# Varying a minibinder against a DUF523 protein

The target is a DUF523 domain-containing protein from Actinomycetota.

Target sequence: MLVSACLLGVACNHKGLASATDAIAELGRRRRLVPVCPEVAGGLPTPRPAAEIQPDGTVRTAGGEDVTDAYQRGAAMAVSLARQMGVSEAVLKARSPSCGCHQVYDGTFGGTTVAGEGITARALRQAGVSVRSEEDLTEELSASLWPQTGRRYPEAPSGA

Starting binder, our first template: QLEDYKIRKISDEGISMYVFDDEDAIYPVIKDKNGNVRIHIFYYVEGYPYFFEVDKGEVVYKSSFGIEVPEEVKEEVEEIVEEILEYIR

All structures and binding outcomes here are computed predictions, not measurements.

1. How does changing the binder's aspartate 24 to lysine and glutamate 46 to aspartate affect binding? Asp24 rests against target Pro154, and Glu46 has a backbone hydrogen bond with target Arg29. Result: The variant is predicted to bind much as the template does. The binder shifts and both contacts lapse, so neither seems essential. The template stays.

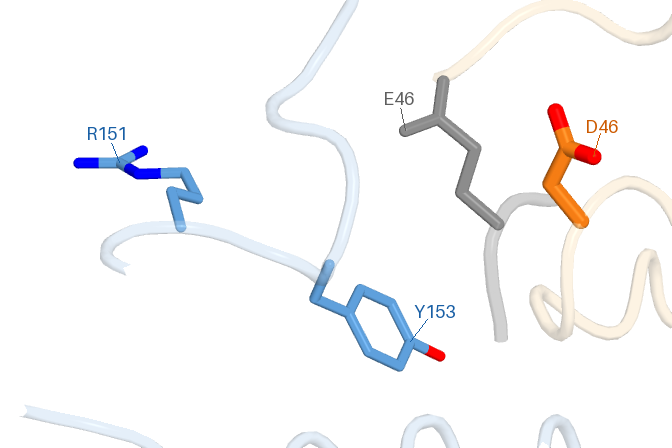
Glutamate 46 to aspartate near target Arg151 and Tyr153, with the old side chain gray, the new one orange and target residues blue. These views use one predicted model apiece and draw its polar contacts as dashes; the discussion ignores those that don't recur across predictions.

2. With tyrosine 5 to phenylalanine and glutamate 76 to histidine, is binding tightened or loosened? Tyr5 has no lasting target contact, and Glu76 only grazes target Pro157. Result: Neither, in the prediction. The binder moves, but both new side chains remain without a steady partner, which may be why they matter little.

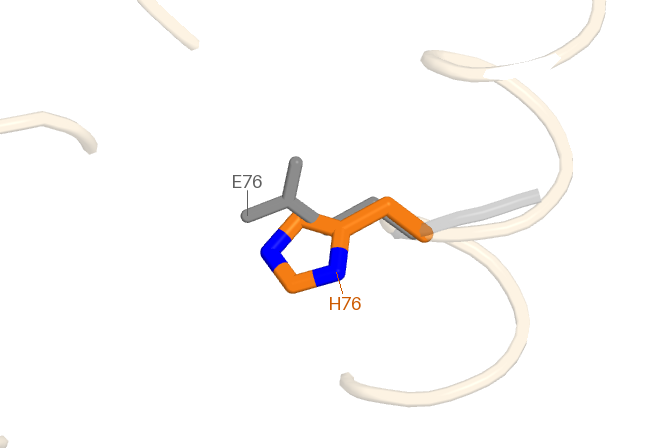
Glutamate 76 to histidine, with the old binder overlaid on the new pose and no target residue near enough to draw.

3. True or false: would isoleucine 15 to histidine favor binding? Ile15 lies against target Arg73. Result: False; predicted binding is about the same. His15 also meets Arg73, suggesting that a polar ring can stand in for the branched hydrocarbon here.

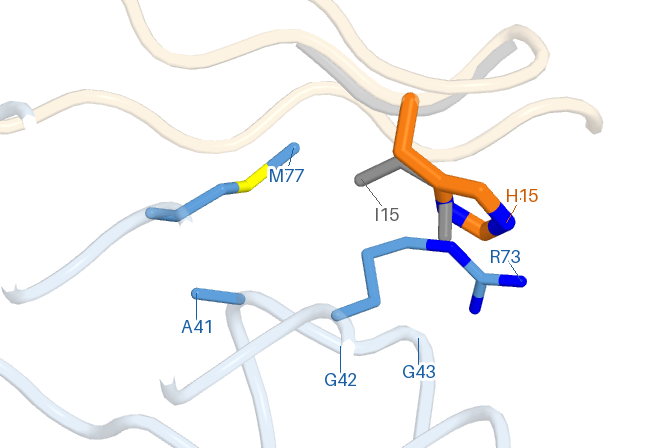
Isoleucine 15 to histidine, with target Ala41, Gly42, Gly43, Arg73 and Met77.

4. What are glutamate 13 to lysine and glutamate 46 to aspartate likely to do? Glu13 forms a salt bridge with target Arg73, and Glu46 has its backbone bond to target Arg29. Result: Likely very little. Lys13 only brushes Arg73, and the Arg29 bond goes too. The shifted binder also moves its Lys33 away from Arg73, and relief of that repulsion may offset the lost bridge.

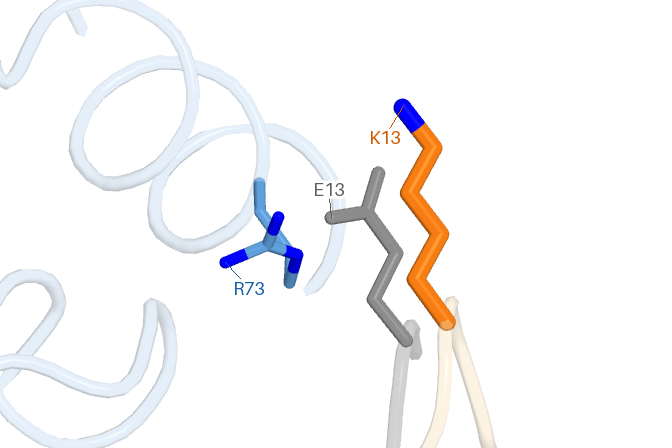
Glutamate 13 to lysine, with target Arg73.

5. How does a variant with valine 45 to lysine and glutamate 46 to aspartate compare with the template? Val45 has no regular partner, while Glu46 bonds through the backbone with target Arg29. Result: Predicted binding is similar. Neither new residue holds a target contact. All three variants with Asp46 lose the Arg29 bond without an evident penalty, so it looks dispensable.

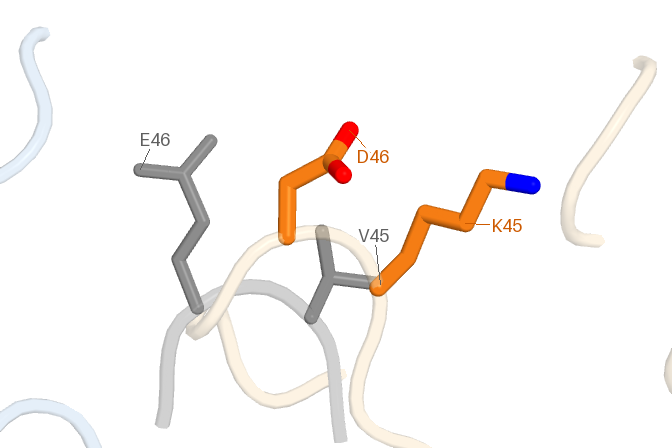
Glutamate 46 to aspartate and valine 45 to lysine, with the old binder overlaid on the new pose and no target residue within drawing range.

6. Do arginine 8 to leucine and phenylalanine 51 to tyrosine tighten or loosen binding? Arg8 lies across target Gln84 and Met85, and Phe51 sits on target Gly9. Result: Seemingly neither, as modelled. Leu8 keeps only Gln84, while Tyr51 meets target Val10 instead of Gly9. The template is unchanged.

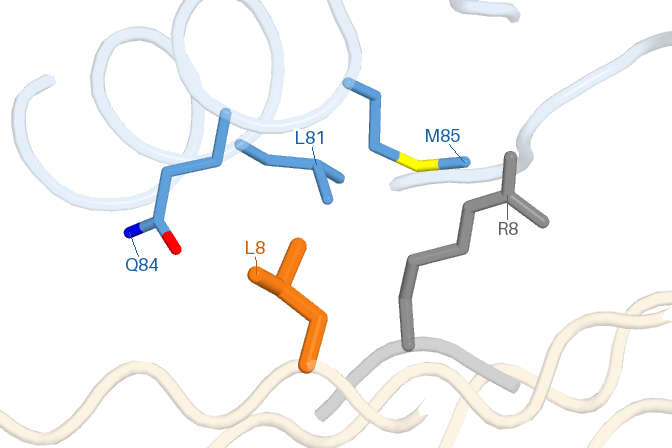
Arginine 8 to leucine, with target Leu81, Gln84 and Met85.

7. True or false: would glutamate 23 to aspartate and arginine 38 to methionine favor binding? Glu23 has a backbone hydrogen bond with target Arg32. Arg38 touches target Val40 and hydrogen-bonds to Thr46. Result: False; the prediction hardly moves. Both bonds disappear, but Met38 still covers Val40, a nonpolar surface that suits methionine. Neither bond appears to carry much weight.

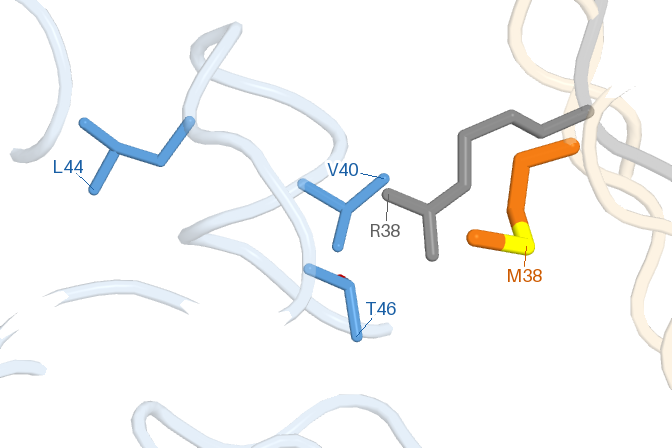
Arginine 38 to methionine, with target Val40, Leu44 and Thr46.

8. What is glutamine 1 to lysine likely to do? Gln1, at the tip of the binder chain, has no persistent target contact. Result: Likely nothing. Lys1 finds no partner either, so its added charge probably just faces water.

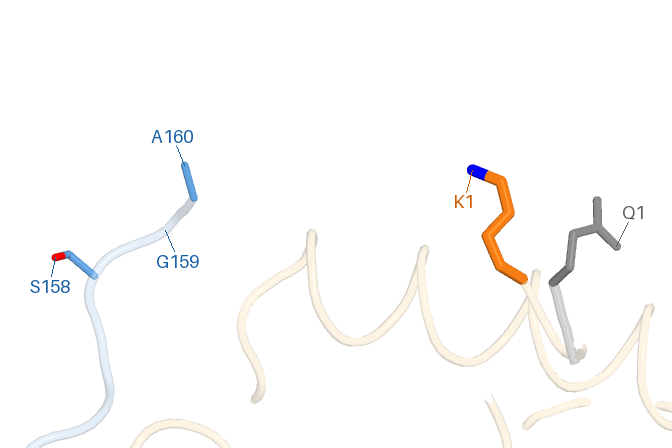
Glutamine 1 to lysine, with target Ser158, Gly159 and Ala160.

9. How does binding respond to phenylalanine 51 to glutamate and glutamate 76 to leucine? Phe51 rests on target Gly9, and Glu76 skims target Pro157. Result: The variant is predicted to bind more weakly and is dropped. Its position on the target is too uncertain to read contacts from. A charge might fit poorly beside the target's nonpolar Leu8, Gly9 and Val10, but Leu76 could also be responsible.

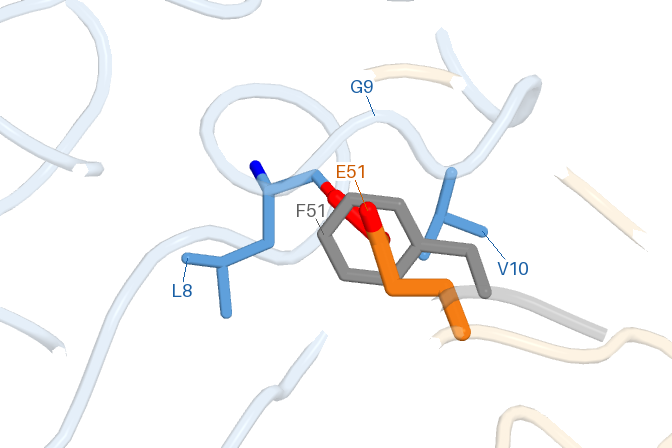
Phenylalanine 51 to glutamate, with target Leu8, Gly9 and Val10.

10. With glycine 47 to arginine and phenylalanine 51 to leucine, is binding tighter or looser? Gly47 lightly touches target Ala25, Gly28 and Arg29, and Phe51 covers target Gly9. Result: Neither, by the look of the prediction. Arg47 leans on Arg29, adding contact but bringing like charges together. Leu51 meets target Val10, suggesting that this site accepts a nonpolar side chain without a ring.

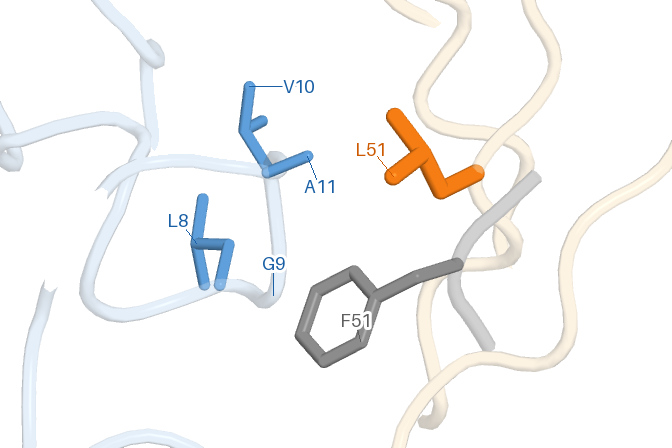
Phenylalanine 51 to leucine, with target Leu8, Gly9, Val10 and Ala11.

11. True or false: would arginine 38 to glutamine and serine 64 to asparagine favor binding? Arg38 engages target Val40 and Thr46, while Ser64 just reaches target Leu8. Result: False; predicted binding stays about level. Gln38 loses the Thr46 bond and most of its contact with Val40, and Asn64 has no steady partner. Even the Val40 contact seems optional at position 38.

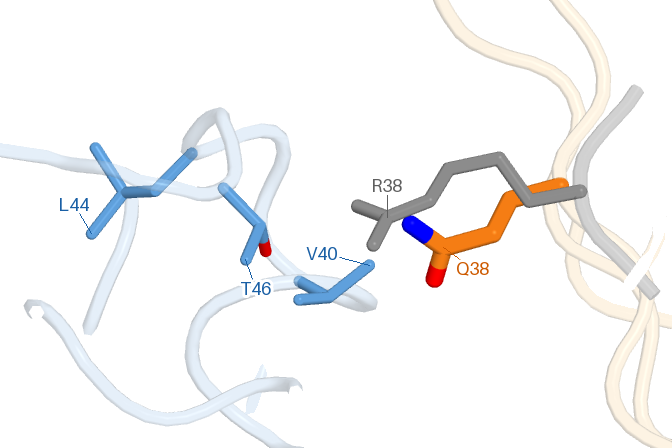
Arginine 38 to glutamine, with target Val40, Leu44 and Thr46.

12. What should we expect from arginine 8 to valine? Arg8 contacts target Gln84 and Met85. Result: Likely no real difference. The binder shifts, and Val8 reaches both residues. With leucine also tolerated, this position appears not to need a positive charge. The starting design is still the template.

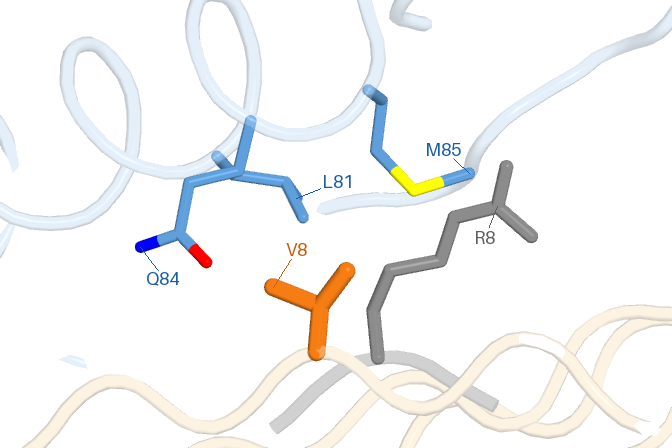
Arginine 8 to valine, with target Leu81, Gln84 and Met85.

13. How does a variant with aspartate 12 to leucine and phenylalanine 51 to tyrosine compare? Asp12 lies against target Arg73, and Phe51 against target Gly9. Result: It is predicted to bind more tightly and becomes the template. In a shifted pose, Leu12 touches both Arg73 and target Met77, while Tyr51 spans Gly9 and target Val10. Leucine plausibly suits methionine and arginine's hydrocarbon stem. Tyr51 brought no gain alongside Leu8 in variant 6, which points toward Leu12, but neither change is tested alone.

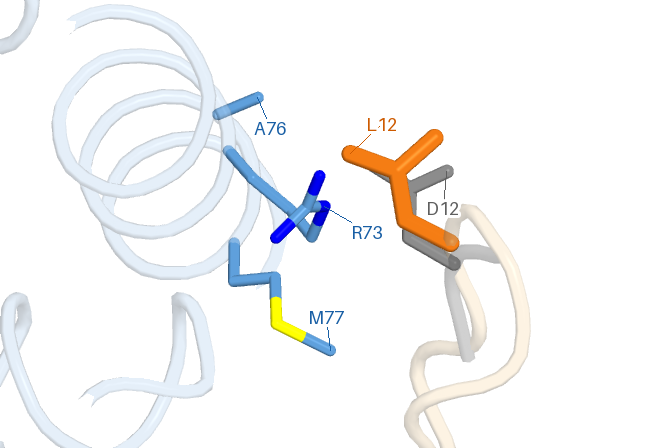
Aspartate 12 to leucine, with target Arg73, Ala76 and Met77.

14. Does tyrosine 44 to arginine tighten or loosen binding? In this template, Tyr44 hydrogen-bonds to the backbone of target Leu33. Result: Tightened, according to the prediction, and Arg44 is carried forward. It bonds to the backbone of target Gly28 and Arg31, where a helix ends. Helix ends expose carbonyl oxygens, and arginine can donate hydrogen bonds to several at once, which may explain the gain despite the target's nearby arginines. The binder also shifts, bringing its Val19 and Asp21 against target Met85.

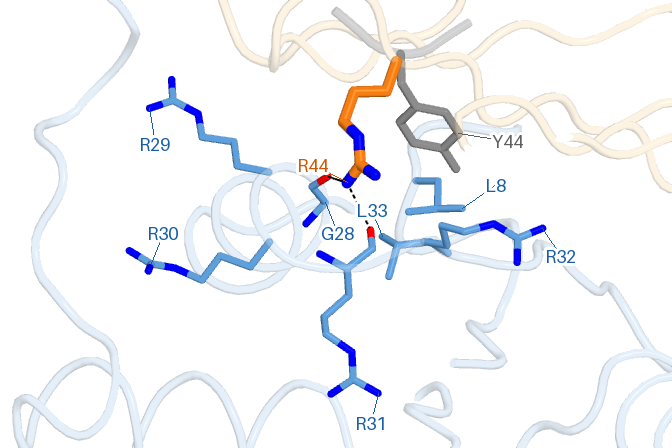
Tyrosine 44 to arginine, with target Leu8 and the stretch from Gly28 to Leu33.

15. True or false: would arginine 44 to leucine and glutamate 68 to tyrosine favor binding? Arg44 bonds to the backbone of target Gly28 and Arg31, while Glu68 has no lasting partner. Result: False; predicted binding is far weaker, so the template stays. Leu44 touches Gly28, but its side chain cannot make hydrogen bonds. Tyr68 settles against target Ala156 and Pro157, and the pose changes. Losing arginine's bonds is a plausible cause, though Tyr68 may share the blame.

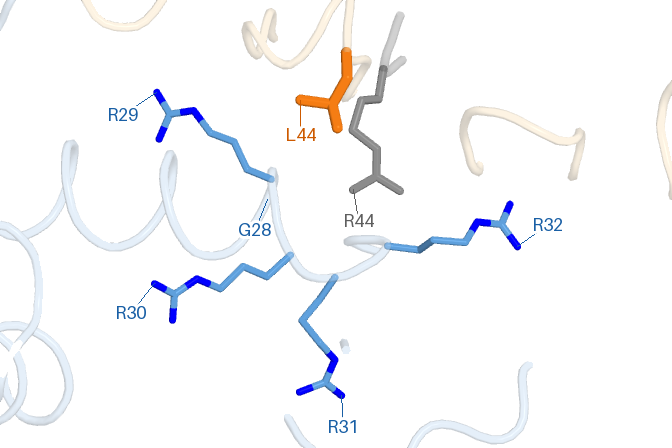
Arginine 44 to leucine, with target Gly28, Arg29, Arg30, Arg31 and Arg32.

16. What are histidine 40 to phenylalanine and glutamate 68 to proline likely to do? His40 now touches target Ala5, and Glu68 has no regular target contact. Result: Likely enhance binding, and both join the template. Phe40 reaches target Ala5, Pro35, Cys37 and Val40, a nonpolar patch that should suit it better than polar histidine. Pro68 stays off the target but could stiffen its loop, so the credit cannot be divided.

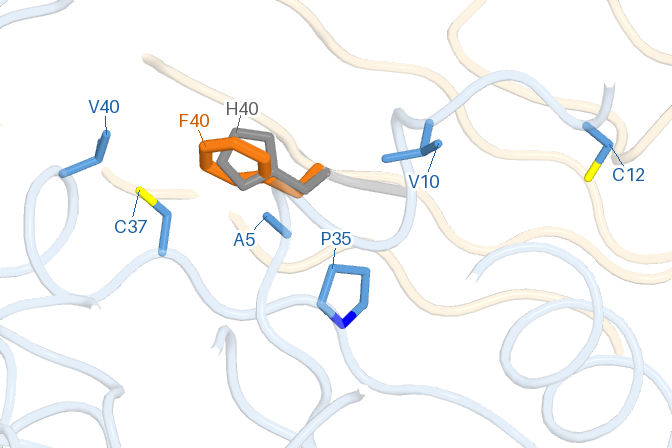
Histidine 40 to phenylalanine, with target Ala5, Val10, Cys12, Pro35, Cys37 and Val40.

17. How does a variant with proline 28 to valine and glutamate 53 to glycine bind? Pro28 sits on target Pro35, and Glu53 has no steady contact. Result: It is predicted to bind more tightly, and both changes are kept. Val28 retains Pro35, and Gly53 just brushes target Val10. The binder's Phe40 and Tyr61 now reach Val10, and Tyr61 also meets target Ala11. Removing glutamate may make room for these rings, while valine suits a strand better than proline does. Either could contribute.

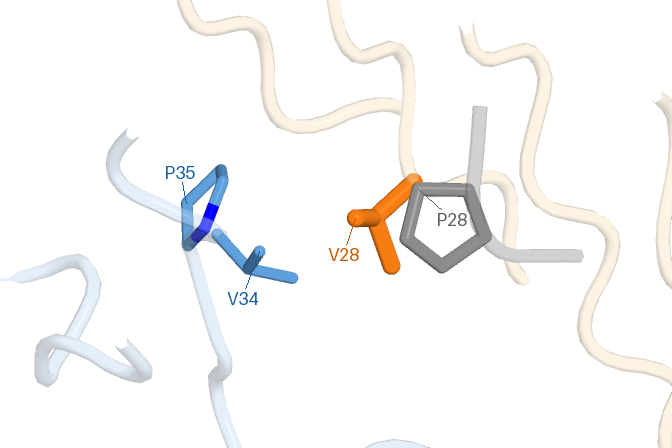
Proline 28 to valine, with target Val34 and Pro35.

Variant 17 is the best design overall, with a confidently modelled interface and far stronger predicted binding than the start. It carries the new residues Leu12, Val28, Phe40, Arg44, Tyr51, Gly53 and Pro68.

Final binder: QLEDYKIRKISLEGISMYVFDDEDAIYVVIKDKNGNVRIFIFYRVEGYPYYFGVDKGEVVYKSSFGIPVPEEVKEEVEEIVEEILEYIR

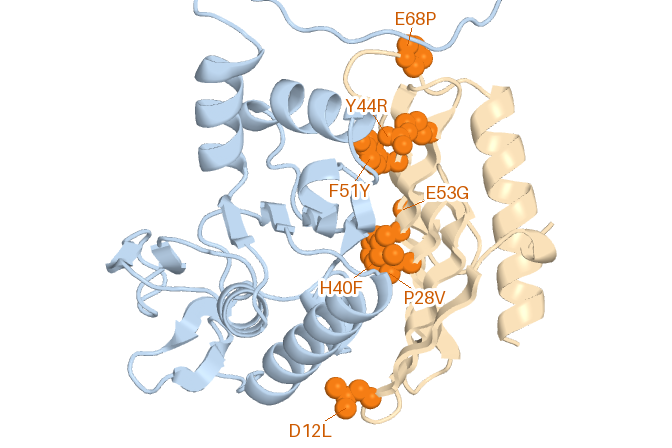
The final complex, with the target pale blue, the binder pale orange and side chains that differ from the start as orange spheres.

The predictions favor a binder that covers two largely nonpolar areas of this target. Over the target's Arg73, Met77, Leu81 and Met85, the binder supplies hydrophobic Ile10, Leu12, Ile15, Met17 and Val19. Around the target's Ala5, Leu8, Val10, Pro35 and Val40, it supplies aromatic Phe40, Tyr51 and Tyr61, with Val28 and Ile30 alongside and a small residue at 53. Most of these are supported by modelled contacts or paired changes rather than individual tests.

The clearest single preference is arginine at binder position 44, which in the final model bonds to the backbone of target Gly28, Arg29 and Arg31. Binder positions 8 and 38 appear tolerant, and swaps at positions without target contact, such as 1, 5 and 45, offer no predicted gain. The predictions argue against leucine at 44 with tyrosine at 68, and against glutamate at 51 with leucine at 76. The cautious reading is to keep a hydrogen-bond donor at 44 and an uncharged, largely nonpolar side chain at 51.